Designing a minibinder for a bacterial anti-sigma factor antagonist

A phenylalanine sits on a loop of this bacterial anti-sigma factor antagonist, beside a helix lined with greasy and positively charged side chains. An 82-residue minibinder faces this site with its second and third helices. All structures here are computed, as is every verdict on whether binding strengthens, weakens or holds.

Target sequence: MELNTNLENDVLIIEIIGHLDTVTAPVYEKKMLELMADNQLFAADCSQLDYVSSSGLRVLLMTLKTITNKGGKFILYGLQEPVLEVFKICRFDNLFSIVADKEAALQQIND

Starting binder: QSFKEKIEELIPKIKKYRKKVEEVAKKTGSPFYKSIIKRLDQMLKVLQKLKDSGDEDDEEVLEELEDLGDIVEDVLEDDFDN

Structure prediction before any mutation:
């Protein structure tokens, strides 16, 4: 799993690449804690996120909790159909802000 | 452990979490906890349907609800200790 970042107009774009599972979830968690200390507006590029386990859903929900409690926004975009189905099966699709692409995510953050 | 017994154990567990989340939502004012309460209420409605039907073909749905309950518990554990 790779996690790349790019700052665009006060929105931190987080590119999540590969698998988010029991092995990689701690790596994601550590990096996100560092990023959430200095940023409140996040858009996660999930277009190369190939797999999410229940451990992955847990750390994503924890990210949502932490950011929302600080008054920020955490928006997911580009979810692939297999991963989106995992969100729907676990009934997480309504908890997150999920949009089609980066432009939609940036527009929703500015609303 | 039977399908119906799993449901009967899970329902009070989810109700307990819902009550705790309500307290945290009032203290914090965060919309995150309001969203969680809605999900827990949906889970309780599904669990009641499964209990009434007794249809073991719905075991996959029960496993999904158990997993969701565990994830929610893990995420909220720090909030419940305060």
């Amino acid at each position: 799993m790779e996690l790349n970042t790019n700052l665009e107009n006060d929105v931190l774009i987080i590119e999540i690449i590969g698998h988010l599972d029991t092995v990689t979830a701690p790596v994601y968690e550590k990096k996100m804690l560092e990023l959430m200390a200095d940023n409140q507006l996040f858009a996660a590029d999930c277009s190369q996120l190939d797999y999410v386990s229940s451990s992955g859903l847990r750390v994503l929900l924890m990210t949502l909790k932490t950011i929302t409690n600080k008054g920020g926004k955490f928006i997911l975009y580009g979810l692939q159909e297999p991963v989106l189905e995992v969100f729907k099966i676990c009934r997480f699709d309504n908890l997150f802000s999920i949009v089609a692409d980066k432009e939609a995510a940036l527009q929703q953050i500015n609303d | 452990q039977s399908f119906k017994e799993k449901i009967e154990e899970l329902i009070p567990k989810i109700k307990k979490y819902r009550k705790k989340v309500e307290e945290v939502a009032k203290k914090t004012g965060s919309p995150f906890y309001k969203s969680i309460i809605k999900r827990l209420d949906q889970m309780l409605k599904v669990l009641q349907k499964l209990k009434d039907s007794g249809d073991e073909d719905d075991e996959e749905v029960l496993e999904e609800l158990e997993d969701l309950g565990d994830i929610v518990e893990d995420v909220l554990e720090d909030d419940f200790d305060n």

Every replacement is in the binder, and each step is made on, and compared with, the best design so far.

What happens with S to Y at position 30, Y to S at 33 and V to F at 75? Prediction: the effect is strongly negative. S30 and Y33 hydrogen-bond to target N69, while V75, on the third helix, nestles against target L61, M62 and K65. The variant cannot be placed reliably, and no single replacement can be blamed.

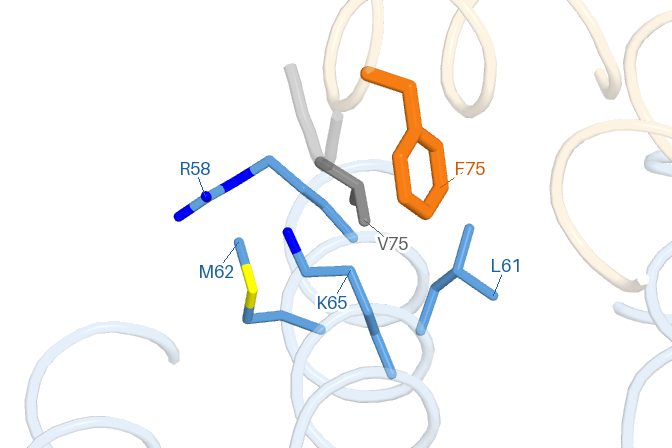
V to F at 75, laid onto the earlier pose near target R58, L61, M62 and K65, with the old side chain gray, the new orange and the target's residues blue. Only one of the repeated predictions is pictured each time, with dashes for its possible hydrogen bonds; the text goes by what most predictions agree on, which may be fewer bonds.

What about I to L at position 36, E to I at 64 and L to Q at 76? Prediction: affinity falls sharply. I36 rests against target L95, E64 meets target I89, and L76 grazes target K65. The variant has no trustworthy placement, so the cause stays open.

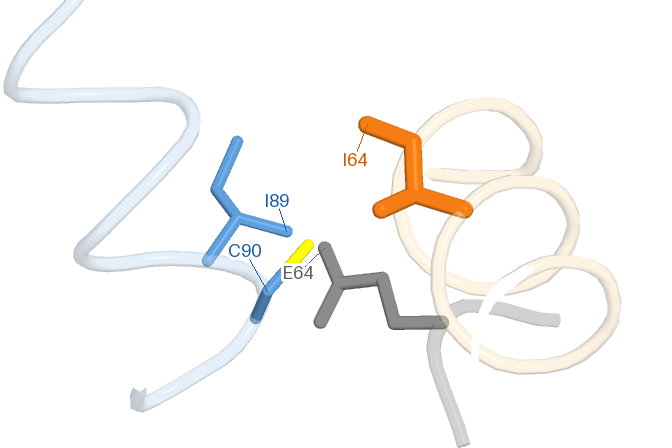
E to I at 64, near target I89 and C90.

How do R to V at position 39 and V to I at 46 fare? Prediction: the design binds better, and both are kept. On the second helix, R39 touches target R91 and L95 and hydrogen-bonds to the R91 backbone. V39 retains only L95, and position 46 skims R91 either way. Binder Y33 also loses target K65, and binder I71 loses target F92. These losses do not explain the gain, though removing a positive charge beside R91 may help.

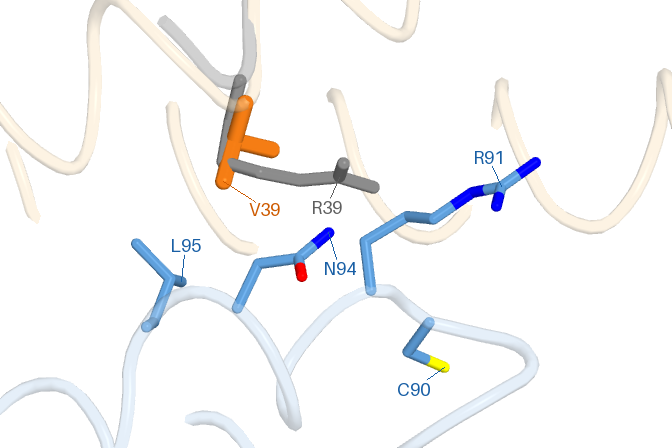
R to V at 39, near target C90, R91, N94 and L95.

What follows from L to F at position 68, I to R at 71 and V to F at 75? Prediction: the variant is far inferior by the score. L68 lies against target C90, R91 and F92, I71 against S54, L57 and R58, and V75 against L61 and M62. No dependable complex emerges. Added bulk along this helix, or a positive charge facing R58, could be responsible.

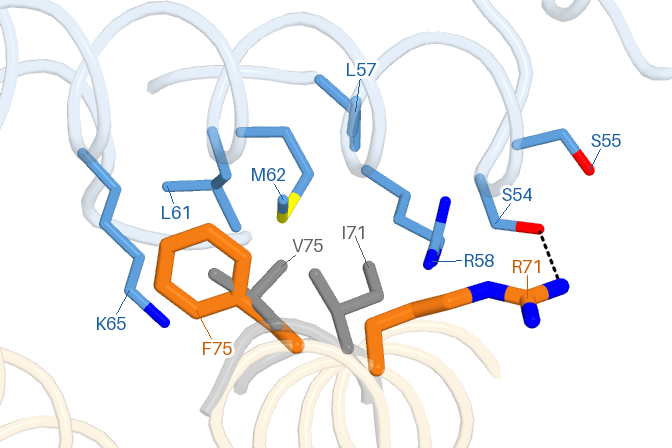
V to F at 75 and I to R at 71, near target S54, L57, R58, L61, M62 and K65.

And I to D at position 36 with V to S at 75? Prediction: binding is much worse. The variant's position is uncertain. Both replacements put polar groups where hydrocarbon meets target L95, L61 and M62, which probably weakens the greasy core of the interface.

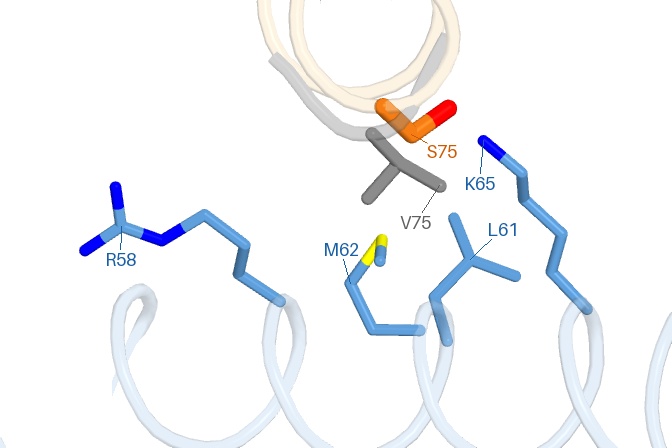
V to S at 75, laid onto the earlier pose near target R58, L61, M62 and K65.

What does L to A at position 68 do? Prediction: affinity rises, and the alanine stays. It gives up leucine's contact with target R91 but keeps C90 and F92, while binder I71 and V72 now reach F92 too. The smaller side chain seems to let the third helix settle around that ring.

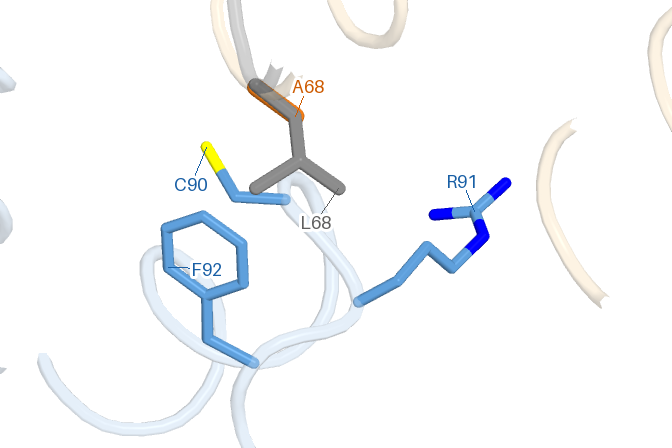
L to A at 68, near target C90, R91 and F92.

What comes of V to N at position 75? Prediction: the effect is negative. Valine's side chain fits among target R58, L61, M62 and K65. Asparagine still touches L61 and M62 and adds hydrogen bonds to the backbone of R58 and M62. Those bonds apparently fail to repay the cost of burying a polar amide in a greasy spot.

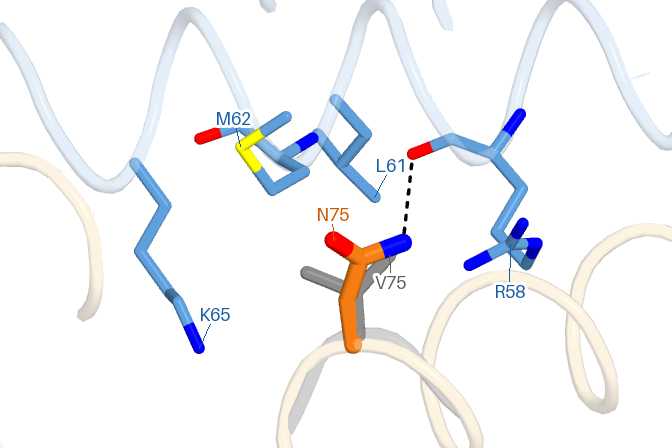
V to N at 75, near target R58, L61, M62 and K65.

How about I to S at position 14, L to I at 65 and V to I at 72? Prediction: the variant is superior by the score, and all three carry forward. Position 14, on the first helix, is away from the target, and 65 loses a faint touch with target R91. I72, like the valine, meets target F92. Its extra carbon may improve the fit, but the credit cannot be divided.

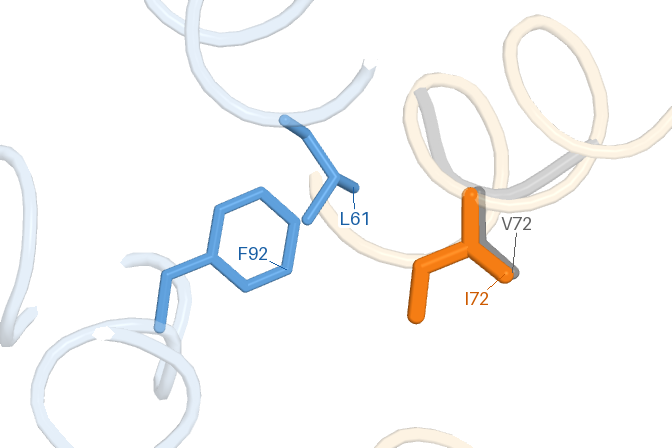
V to I at 72, near target L61 and F92.

What results from P to F at position 31, I to A at 36 and L to E at 76? Prediction: affinity drops steeply. P31 leans on target T68, I36 covers L95, and L76 brushes K65. Glutamate might seem a match for that lysine, but the variant finds no reliable placement. Uncovering L95 is one possible cause.

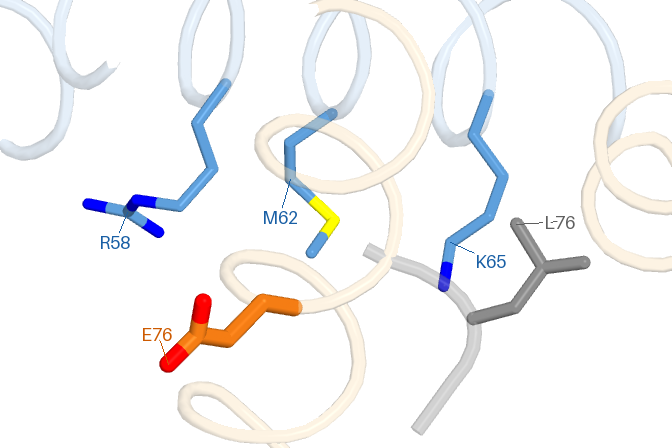
L to E at 76, laid onto the earlier pose near target R58, M62 and K65.

What is the effect of Y to L at position 33? Prediction: the design binds worse. Tyrosine lies against target N69 and hydrogen-bonds to it, whereas leucine makes no lasting contact. This polar edge of the site likely suits tyrosine's reach and hydroxyl group.

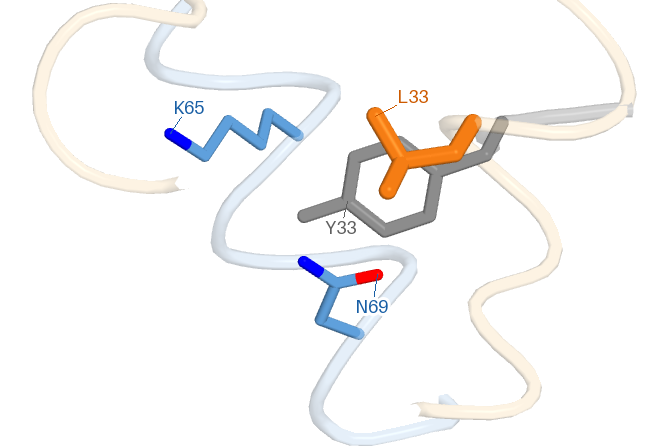
Y to L at 33, near target K65 and N69.

What about K to A at position 45 with E to L at 64? Prediction: affinity falls. Position 45 stays off the interface. L64 keeps glutamate's contact with target I89 but cannot form its salt bridge to R91. The second helix gains contacts with target R91 and N94, while binder Y33 and D79 fit less closely against N69 and K65. The missing bridge is a plausible cause, though it is not isolated.

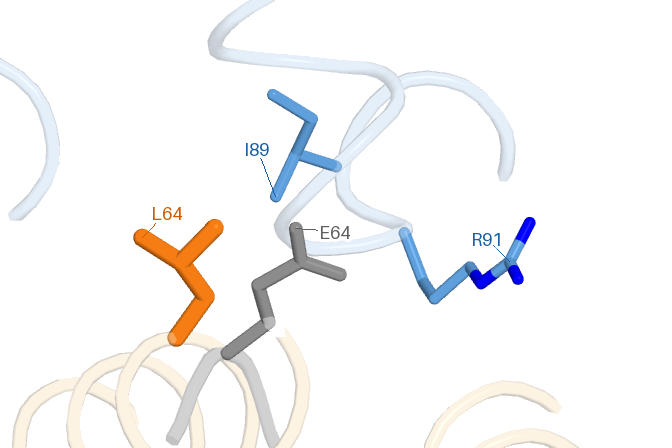
E to L at 64, near target I89 and R91.

How do P to L at position 31, F to L at 32 and Y to E at 33 fare? Prediction: the effect is large and negative. F32 spans target L61, L64, K65 and T68, but leucine reaches only L64 and K65. Positions 31 and 33 let go of T68 and N69, and binder S30 loses its hydrogen bond to N69. The start of the second helix appears to lose much of its grip.

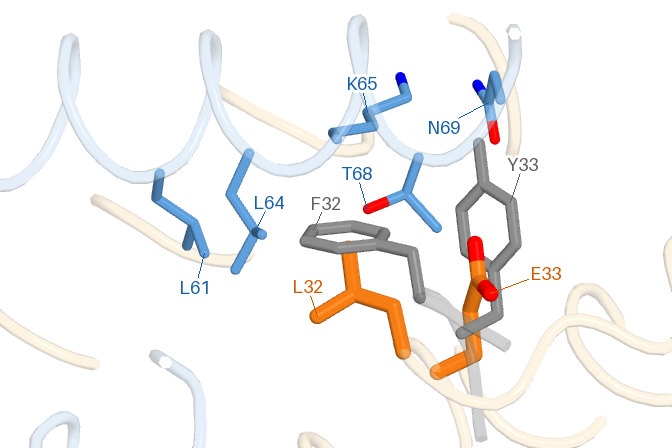
F to L at 32 and Y to E at 33, near target L61, L64, K65, T68 and N69.

What follows from F to A at position 32, Y to S at 33 and E to L at 64? Prediction: the variant is far inferior by the score. The shortened side chains at 32 and 33 leave the target, and the binder shifts, also releasing target T68 and L95. Binder L64 now meets target V86, I89 and C90 but lacks the bridge to R91. Its new contacts seem a poor exchange for those of the aromatic rings.

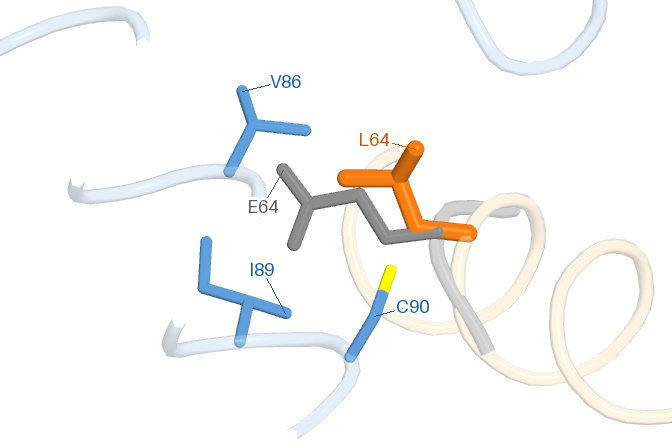
E to L at 64, near target V86, I89 and C90, with the old binder laid onto the new pose.

What does Q to M at position 1 do? Prediction: binding is essentially unchanged, and glutamine stays. Neither side chain engages the target from this end of the chain.

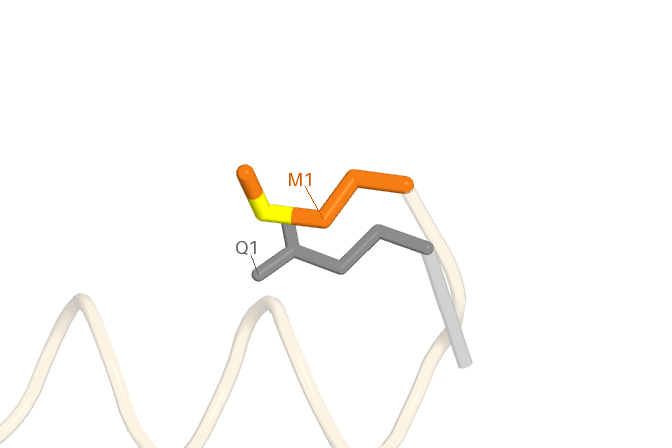
Q to M at 1, with no target residue close enough to draw.

What comes of F to Q at position 32? Prediction: affinity falls sharply. Glutamine keeps target T68 and gains a hydrogen bond to N69, but abandons L61, L64 and K65. Binder Y33 also loosens against N69. This lone replacement suggests that the patch needs a broad hydrophobic ring, in line with the leucine and alanine variants.

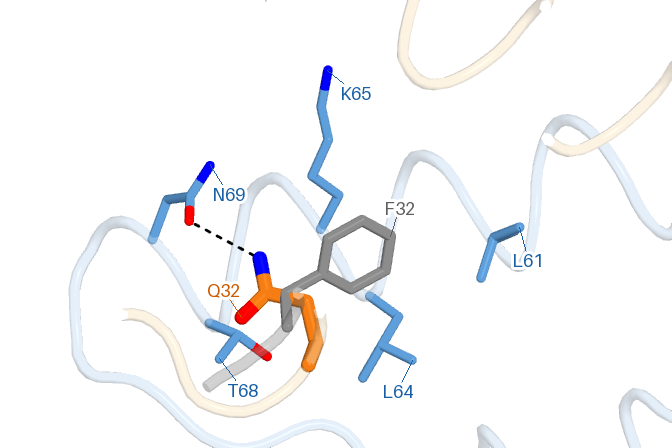
F to Q at 32, near target L61, L64, K65, T68 and N69.

And P to S at position 31 with D to E at 78? Prediction: the effect is about neutral, and neither is kept. Serine only grazes target T68, where proline rests against it, and neither acid at 78 holds the target. The proline contact appears dispensable.

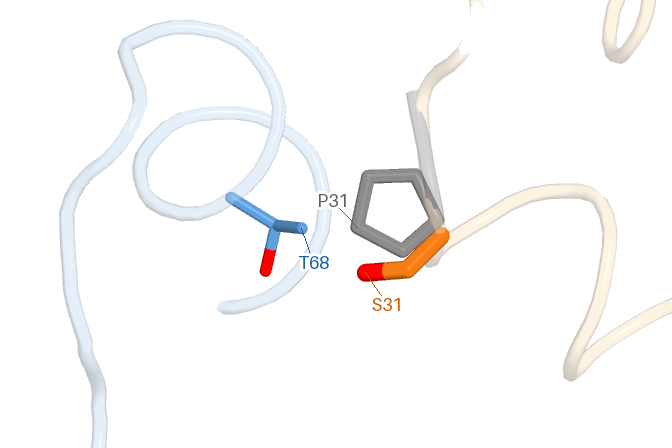
P to S at 31, near target T68.

The best design overall carries S14, V39, I46, I65, A68 and I72. It is predicted to bind far better than the start, with a confidently modelled interface.

Final binder: QSFKEKIEELIPKSKKYRKKVEEVAKKTGSPFYKSIIKVLDQMLKILQKLKDSGDEDDEEVLEEIEDAGDIIEDVLEDDFDN

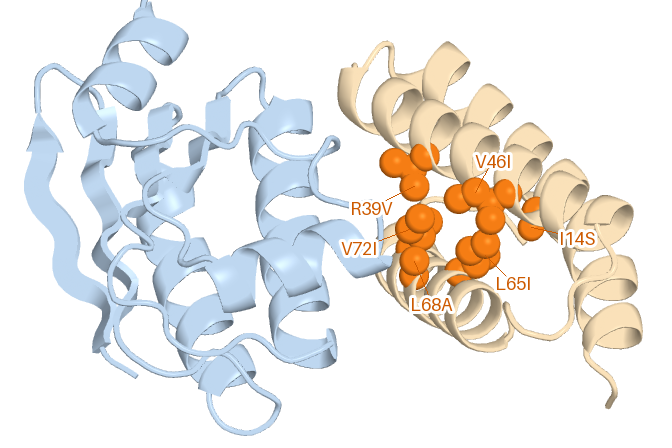
The whole final complex, with the target pale blue, the binder pale orange and side chains that differ from the start as orange spheres.

The predictions favor a hydrophobic core with polar partners at its rim. The clearest preferences are phenylalanine at binder position 32 across target L61, L64, K65 and T68, tyrosine at 33 for target N69, valine at 75 against target L61 and M62, and a small alanine at 68, which seems to let binder I71 and I72 close around target F92.

With less certainty, they favor hydrophobic side chains at 36 and 39 over target L95, and glutamate at 64 opposite target R91. Binder D74 and D79 form modelled salt bridges to target R58 and K65, but are never varied. They argue against shrinking the rings at 32 and 33, crowding position 68, or trading greasy contact at 32 or 75 for new hydrogen bonds.